# Redesigning a minibinder against PhoB

The target is the phosphate regulon transcriptional regulatory protein PhoB.

Target sequence: MALIAIIEDEQDLLDLLEYHLQKEGYETFAAISVKPIEKLLEEETPDLMIVDRNLPGVEGSEFVQQLRSRGYNIPVIFLTAKVSDTEIEEGFLRGGDDYVTKPFNVKELMHRVRAVLRRSKPEESSEIIYRDITIKPKSYEVFIDGKKIDLTRLEFKLLLELVTHKNMVLSRDQLLEKVWGDDGDYQDRTVNVAVNRLKEKIDPDKSKNYIKSIRGVGYQVC

Starting binder sequence: DREIEELFPAHRALGYLLRYKGGEEADRMMERIKEEFRDLKSERAKKRFERMKRLYEIWREVLEE

Modelled complex:
Amino acid sequence: MALIAIIEDEQDLLDLLEYHLQKEGYETFAAISVKPIEKLLEEETPDLMIVDRNLPGVEGSEFVQQLRSRGYNIPVIFLTAKVSDTEIEEGFLRGGDDYVTKPFNVKELMHRVRAVLRRSKPEESSEIIYRDITIKPKSYEVFIDGKKIDLTRLEFKLLLELVTHKNMVLSRDQLLEKVWGDDGDYQDRTVNVAVNRLKEKIDPDKSKNYIKSIRGVGYQVC
Amino acid sequence: DREIEELFPAHRALGYLLRYKGGEEADRMMERIKEEFRDLKSERAKKRFERMKRLYEIWREVLEE
């Protein structure tokens, strides 16, 4: 379930946005300033942000540009009263993915939210390619050099999570929450066993080294 | 899911207090919400409630700073 962060200083508009996003089935984090969003980003990564460009004391696209320079690539839709070509172009240069001008139609905004989320969610694509591995998320199929590999649902979810977070170390606790979280509480050794079984299926001769164990931390694909 | 639908108004009410009224009032509401929703049956509702609690804690840290 997608988490959408909202930064808008006008109370009625913020409440309206949060209400309609929740009606669409999204979780929300609604703020009137950037500070709660900065704190959120230390612990959670929203799937999309809706950012008013005109905030008290803060230009919203400059805030997003700062986040981009710190390595945050969260999709952004800007809300703006301004429609000049220069202002629109500036927002895209600062990392905006779409714009909605005020006043706006709620149905149009929800459509744009869905479209941006679709483009930014690789697990919703028809396939994901990592080295000689091809993952088809919709059909739960995995191929290595064109040959289908039979994975359990759990092993598939584990591989997908690692590949979609390429170059990131995922801790055992993060993997437990993201992969096993729907099935109840498990211990750290559960993750180690699953990773080993996955490795035996995708790299039986241990020549490919898709998954690295980061001692004391977790697992990574690069 | 009826349990997920019941969580949304609680989430919005808590967010309103955090944004406009203050941490002490939000704390009291959060305790009522924890009691009201202590017996959730849906695993998806439980997961959503856990995230709601994490987001609440993030807000509280902002207010304490």

All structures and binding effects here are computed predictions, and none has been tested experimentally.

## Contacts on helices 1 and 3

The first variant combines Y20L and E43H. Binder Tyr20, in helix 1, rests against target Gln11 and Ile32, while binder Glu43, in helix 3, has no lasting target contact. Introducing the pair decreases predicted affinity, so the starting design remains the baseline, the best design so far. Leu20 still reaches Gln11 but not Ile32, and binder Arg19 shifts from target Ala30 toward Gln11. His43 stays out of contact. The disturbance in helix 1 is a plausible cause, but the two replacements cannot be separated.

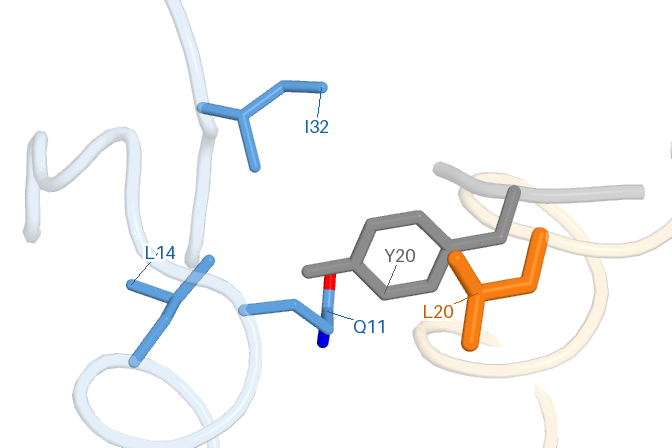
Y20L, with the old side chain in gray, the new one in orange, and target Gln11, Leu14 and Ile32 in blue. The close-ups each come from a single predicted structure, whose polar contacts are dashed; only those that persist from model to model count as bonds in the text.

Next is L55F in helix 3, where binder Leu55 sits against target Leu3 and Phe29. The replacement leaves the predicted hold on the target tighter, and it joins the baseline. Phe55 keeps both contacts and also reaches target Leu40. The larger ring probably fills this hydrophobic patch more completely, enough to outweigh the hydrogen bonds that binder Arg19 and Arg51 lose to the target backbone.

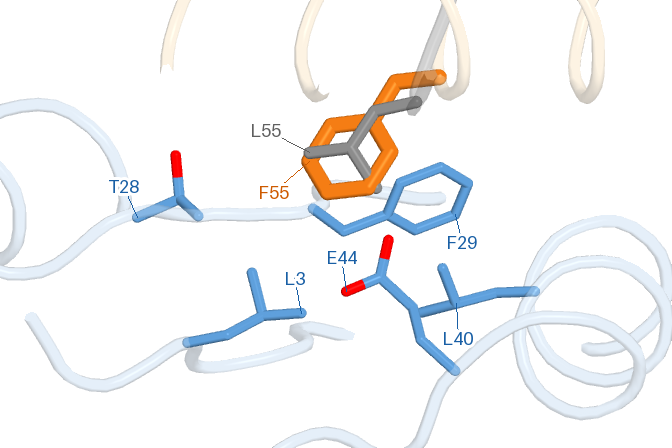
L55F beside target Leu3, Phe29 and Leu40.

K47R replaces a helix 3 lysine that has no consistent partner on the target. For this variant, the interface is predicted to bind about the same, and the baseline stays. Arg47 finds no partner either, so exchanging one positive side chain for another seems to matter little here.

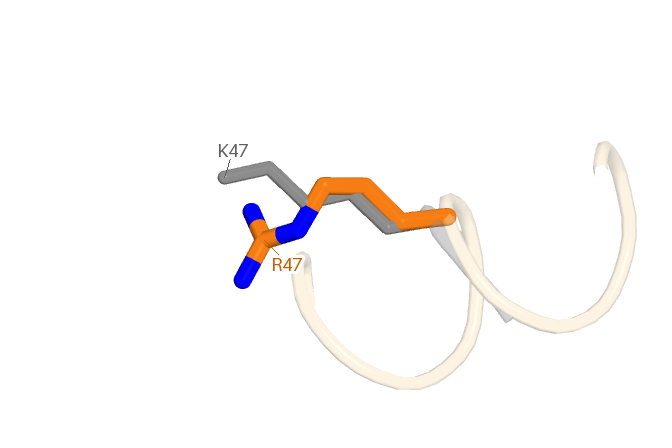
K47R, with no target residue near enough to be drawn.

## Helix 1 and the surface around target Leu14

Y20S removes the binder ring that lies against target Gln11 and Ile32. Introducing it leaves predicted affinity essentially unchanged, and it is not kept. Ser20 only grazes Gln11, but binder Tyr16 now meets target Gln11 and Asp15. Binder Arg19 gains a hydrogen bond to Gln11 while letting go of target Glu18 and Ala30. The neighbors may be compensating for the missing ring.

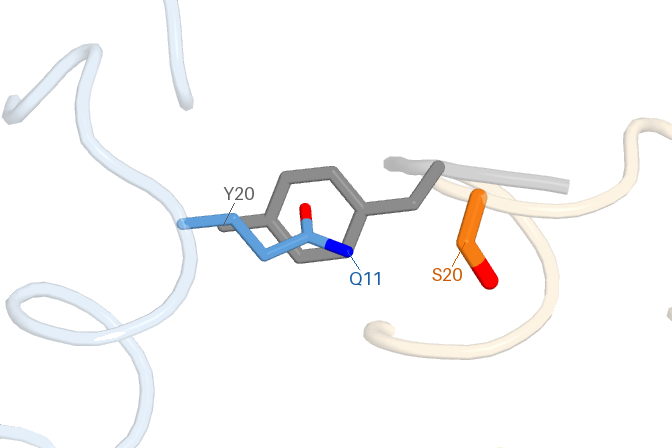
Y20S near target Gln11, with the old binder superimposed on the new pose.

R19W changes a residue with two jobs: binder Arg19 lies against target Leu14 and Ala30 and forms salt bridges with target Asp15 and Glu18. The replacement leaves the modeled hold far looser than the baseline's. Trp19 hydrogen-bonds to the Ala30 backbone and settles against target Ala31, Ile32 and Pro36, while binder Trp59 loses Ala31 and Pro36. The indole likely costs twice, giving up the salt bridges and competing for surface that helix 3 already covers.

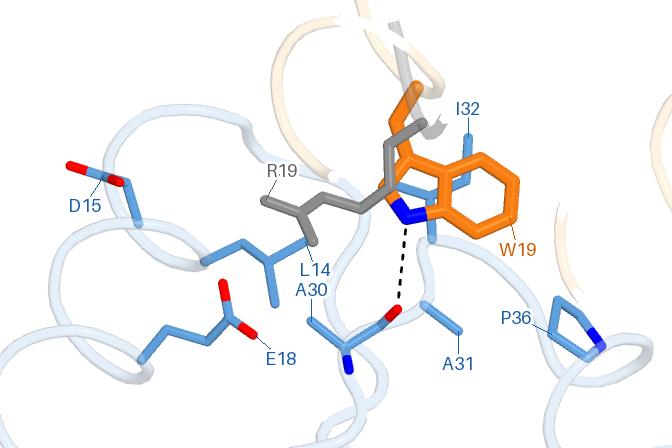
R19W among target Leu14, Asp15, Glu18, Ala30, Ala31, Ile32 and Pro36.

Y20Q puts a flexible amide in place of the binder tyrosine that touches target Gln11 and Ile32. For this variant, the interface is expected to bind much as before, so Tyr20 stays. Gln20 hardly reaches Gln11, and binder Tyr16 and Arg19 pick up that residue as they do with serine. Two tolerated polar replacements suggest that the ring is dispensable.

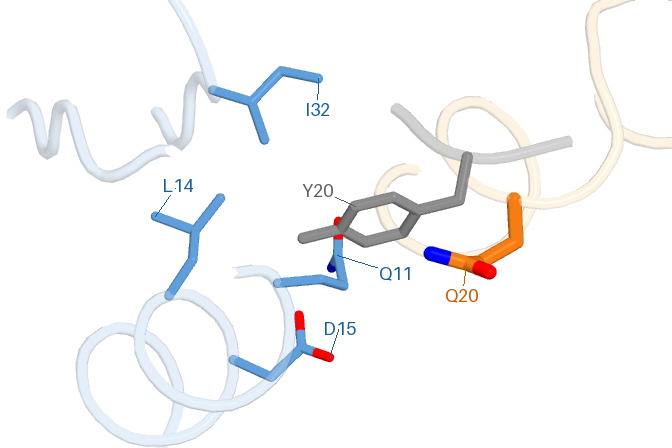
Y20Q with target Gln11, Leu14, Asp15 and Ile32.

R19M keeps a long side chain but removes the charge that pairs binder Arg19 with target Asp15 and Glu18. Introducing it decreases computed affinity. Met19 retains the contacts with target Leu14 and Ala30 and adds Ala31 and Ile32, but it cannot form salt bridges. Extra nonpolar contact apparently does not repay the loss of charge pairing.

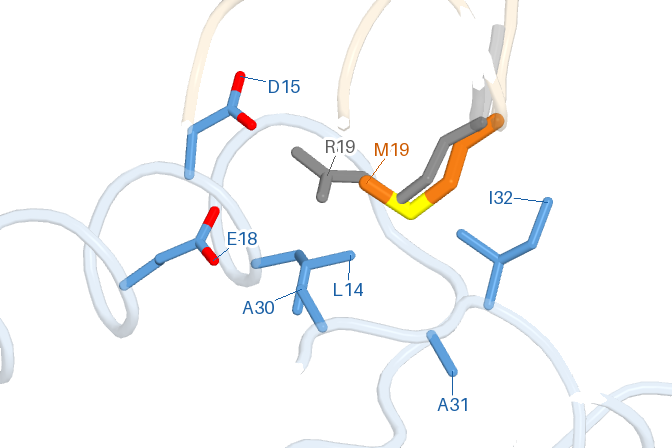
R19M facing target Leu14, Asp15, Glu18 and Ala30 through Ile32.

H11N alters the helix 1 histidine that hydrogen-bonds to the backbone of target Thr28. It leaves the predicted hold about as it was and is not carried forward. Asn11 bonds to target Gln22 instead, which looks like an even trade of polar contacts.

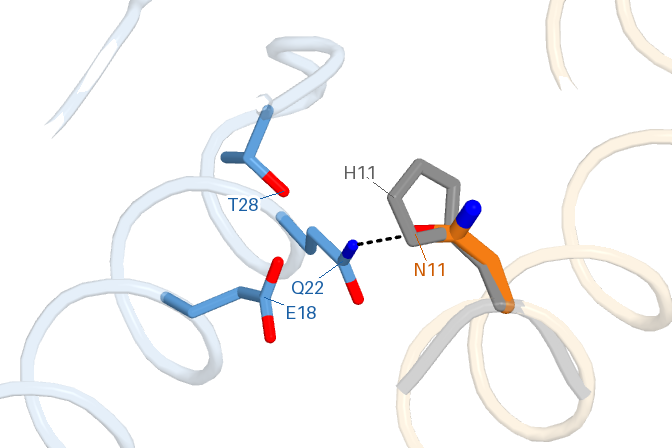
H11N near target Glu18, Gln22 and Thr28.

R19F places a phenyl ring where binder Arg19 spans target Leu14, Ala30 and the acidic pair Asp15 and Glu18. For this variant, the interface is predicted to bind far worse. Phe19 touches Leu14, Ala30 and target Ile32 without the salt bridges. Binder Tyr20 loses Ile32, and binder His11 loses its bond to target Thr28. All three uncharged replacements fall short, pointing to the charge of Arg19. The aromatics may fare worst because rigid rings also displace neighboring contacts.

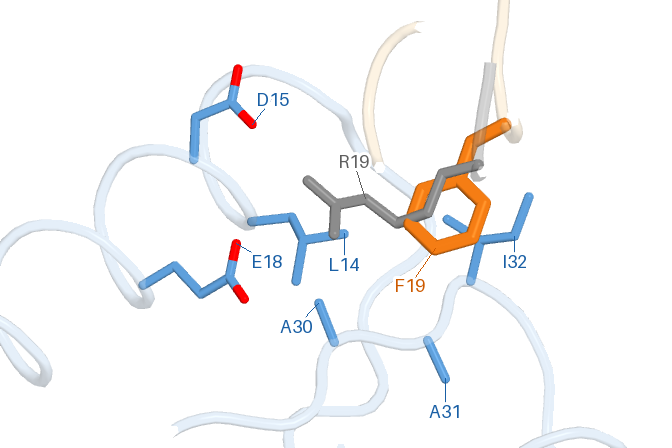
R19F alongside target Leu14, Asp15, Glu18, Ala30 and Ile32.

## The polar rim of the interface

F8H and V62Y come together. Binder Phe8, in helix 1, touches target Met1 and Gln22, and binder Val62, in helix 3, touches target Lys35, Pro36 and Lys39. The pair leaves the computed hold looser than the baseline's. His8 stays on Gln22 and bonds to its backbone but loses Met1. Tyr62 reaches the same residues as valine, while binder Glu65 loses its salt bridge to Lys35. Either lost nonpolar contact at position 8 or extra bulk at 62 could be responsible.

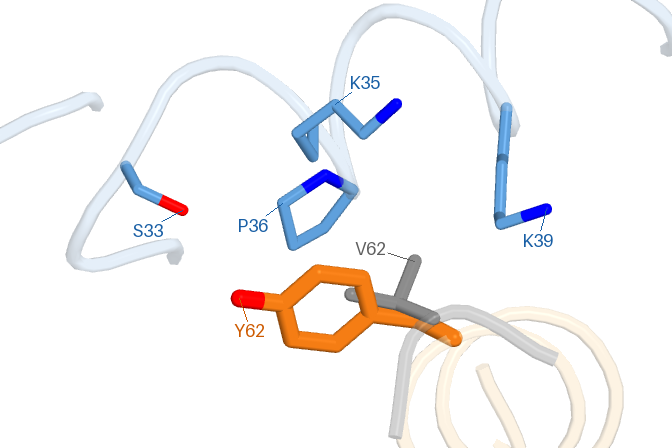
V62Y next to target Ser33, Lys35, Pro36 and Lys39.

R51K shortens the helix 3 arginine that lies along target Leu3 and Glu27 and forms salt bridges with target Glu27 and Glu44. Introducing it decreases predicted affinity. Lys51 keeps the salt bridges but loses Leu3, and binder Arg54 switches from Glu44 to target Glu43. Charge alone seems insufficient here: arginine's reach and flat guanidinium group probably help cover the edge of the hydrophobic patch.

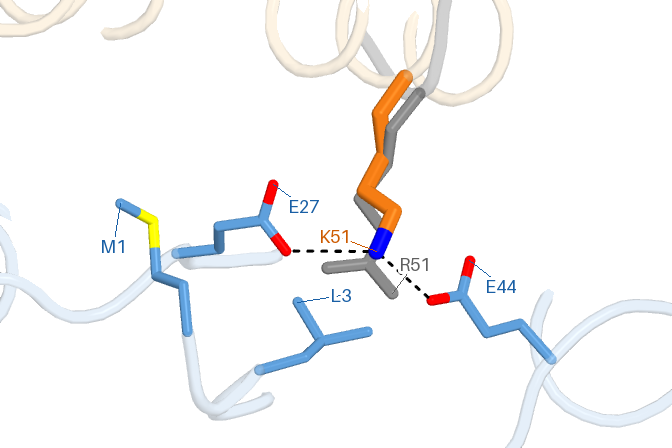
R51K with target Met1, Leu3, Glu27 and Glu44.

## The flanks of helices 3 and 1

K47R now appears together with E57K. Neither binder Lys47 nor Glu57, both in helix 3, has a persistent target contact. For this variant, the interface is predicted to bind better, and both replacements enter the baseline.

Arg47 now touches target Leu176 and hydrogen-bonds to the backbones of target Gly184 and Tyr186, far along the sequence from the main site. Binder Glu43 and Arg44 meet target Asp185 and Asp182, respectively, although binder Trp59 loses target Ala31 and Pro36. Lys57 has no regular partner. Its charge reversal might help the binder approach an acidic surface, but K47R alone is neutral and E57K is not tested alone, so the credit belongs to the pair.

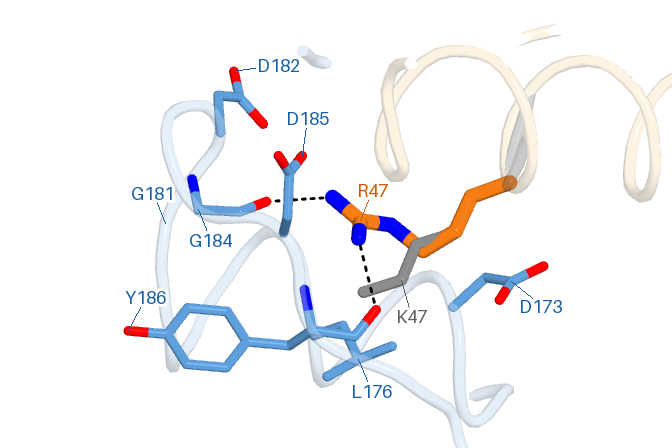
K47R with target Leu176, Asp182, Gly184, Asp185 and Tyr186, with the old binder superimposed on the new pose.

R12Q and R48N neutralize two binder arginines. Arg12, in helix 1, lies across target Glu18, Tyr19 and Gln22 and hydrogen-bonds to Gln22. Arg48, in helix 3, touches target Met1 and forms salt bridges with target Glu27, Glu177 and Asp182. Introducing both sharply decreases predicted affinity. The binder cannot be placed reliably on the target, so there are no new contacts to interpret. Shortening and neutralizing both side chains may loosen both helices, but their shares of the loss are unknown.

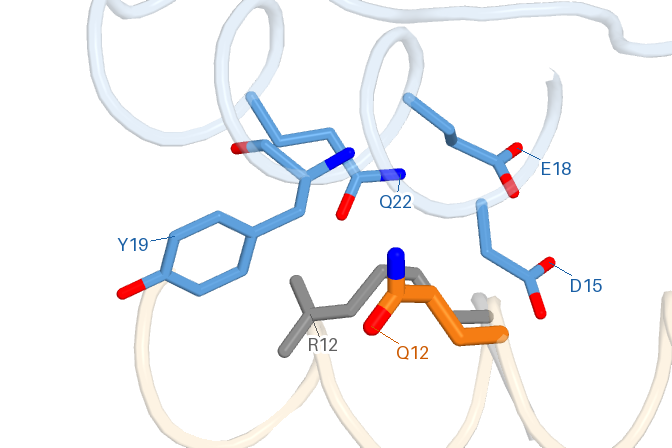
R12Q near target Asp15, Glu18, Tyr19 and Gln22.

The next variant pairs F8M with R44V. Binder Phe8 touches target Met1 and Gln22, while binder Arg44, in helix 3, contacts target Asp182 and Asp183 and bonds to the Asp182 backbone. The replacements leave the predicted hold roughly as it was, and neither is kept. Met8 retains only Gln22, and Val44 falls out of contact. Binder Arg19 regains target Ala30 and binder Trp59 regains target Ala31 and Pro36, which may offset those losses.

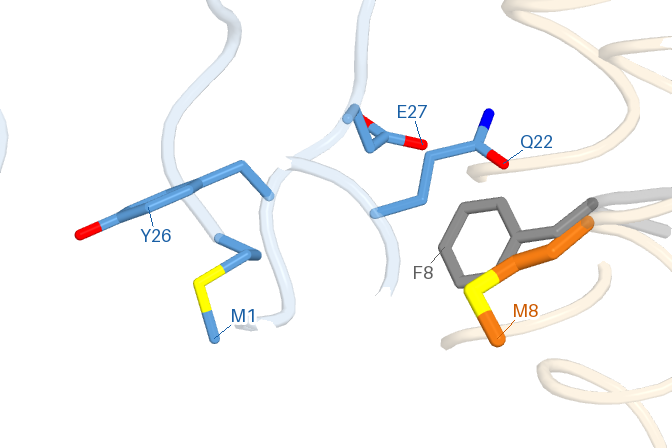
F8M beside target Met1, Gln22, Tyr26 and Glu27.

## Along helix 3

E43N replaces binder Glu43, which touches target Asp185 and makes a backbone hydrogen bond with it. For this variant, the interface is modeled to bind no differently, and the baseline stands. Asn43 also touches and hydrogen-bonds to Asp185. Removing an acid beside another acid might seem helpful, but the contact is similar either way and probably contributes little.

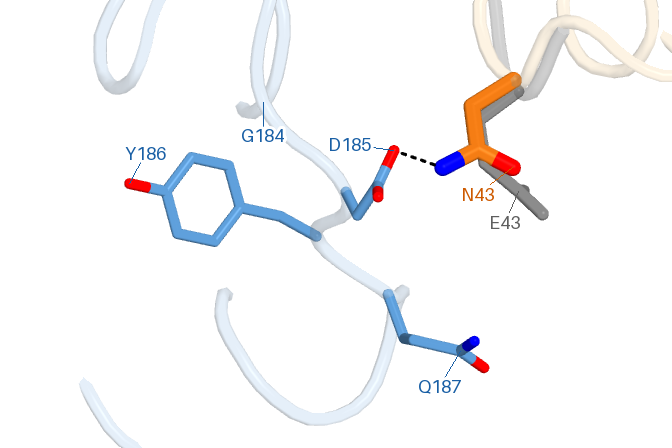
E43N with target Gly184, Asp185, Tyr186 and Gln187.

R48M changes the binder arginine that touches target Met1 and pairs with target Glu27, Glu177 and Asp182. It leaves the predicted hold tighter and becomes part of the baseline. Met48 gives up the salt bridges and lies against Met1 and Glu27. Binder Phe8, Arg19 and Trp59 gain target Tyr26, Ala30 and Ala31, respectively, while binder Glu43 and Arg44 lose packing against target Asp185 and Asp182. Salt bridges can bring little net benefit once the charges shed their water, so a flexible nonpolar side chain may simply seat the binder better on the main site.

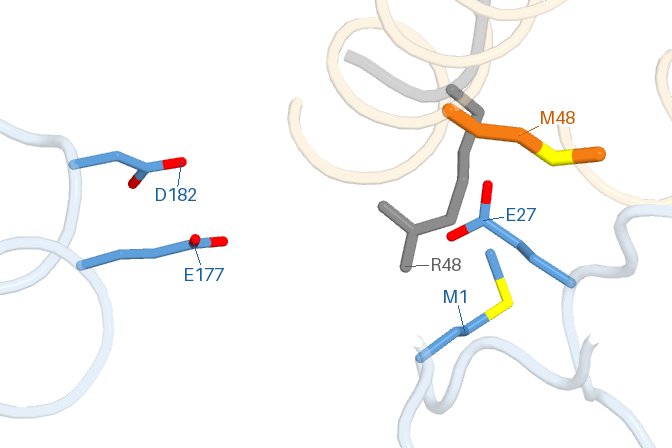
R48M among target Met1, Glu27, Glu177 and Asp182.

I58V trims a carbon from binder Ile58, which nestles among target Phe29, Lys39, Leu40 and Glu43. Introducing it leaves predicted affinity about unchanged, so Ile58 stays. Val58 reaches the same residues, suggesting that either branched side chain covers this spot. Binder Glu61 comes close to the like-charged target Glu42, with no evident net cost.

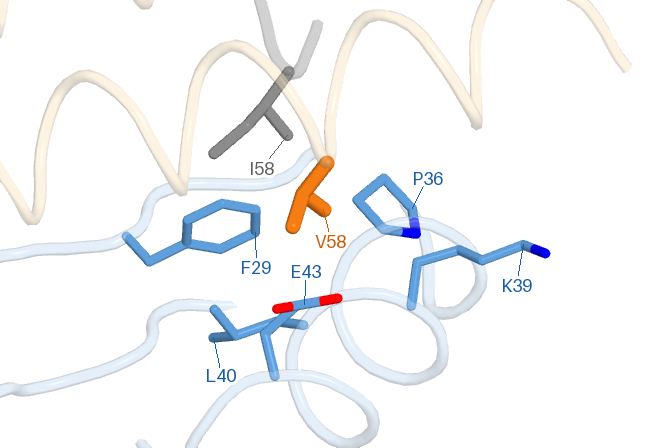
I58V against target Phe29, Pro36, Lys39, Leu40 and Glu43.

## The whole interface

The best design carries L55F, K47R, E57K and R48M, and it is predicted to bind far better than the start. Its confidently modeled interface includes neither Arg47 nor Lys57, nor the target stretch around Asp182, so the final contacts do not explain that pair's benefit.

Final binder sequence: DREIEELFPAHRALGYLLRYKGGEEADRMMERIKEEFRDLKSERAKRMFERMKRFYKIWREVLEE

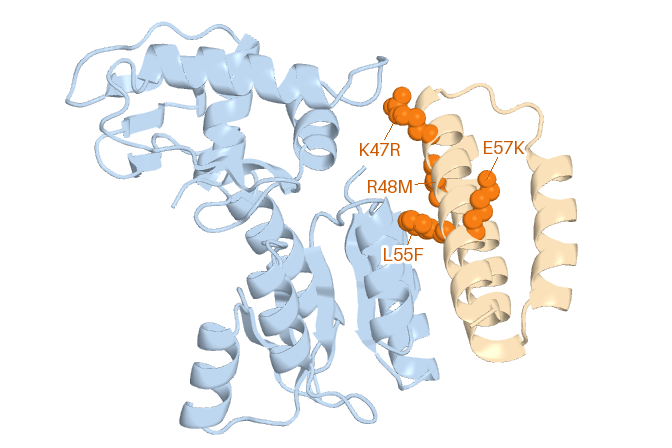
The final complex, with the target in pale blue, the binder in pale orange, and side chains that differ from the start as orange spheres.

The predictions favor a hydrophobic face on helix 3 over target Leu3, Phe29, Pro36 and Leu40. On the binder, that means phenylalanine rather than leucine at 55 and isoleucine or valine at 58, alongside the unvaried Trp59. At the edge of this patch, methionine is preferred to arginine at binder position 48, next to target Met1.

They also favor arginine where acidic and nonpolar target surface can be engaged together: binder Arg19 at target Leu14, Asp15 and Glu18, and binder Arg51 at target Leu3, Glu27 and Glu44. Binder Arg12, Val62 and the combination of Arg47 and Lys57 look worth keeping, although that evidence comes from paired replacements. Binder positions 11, 20 and 43 tolerate the polar replacements tried singly. The changes to avoid, on these predictions, are lysine at 51 and hydrophobic side chains at 19, especially aromatic ones.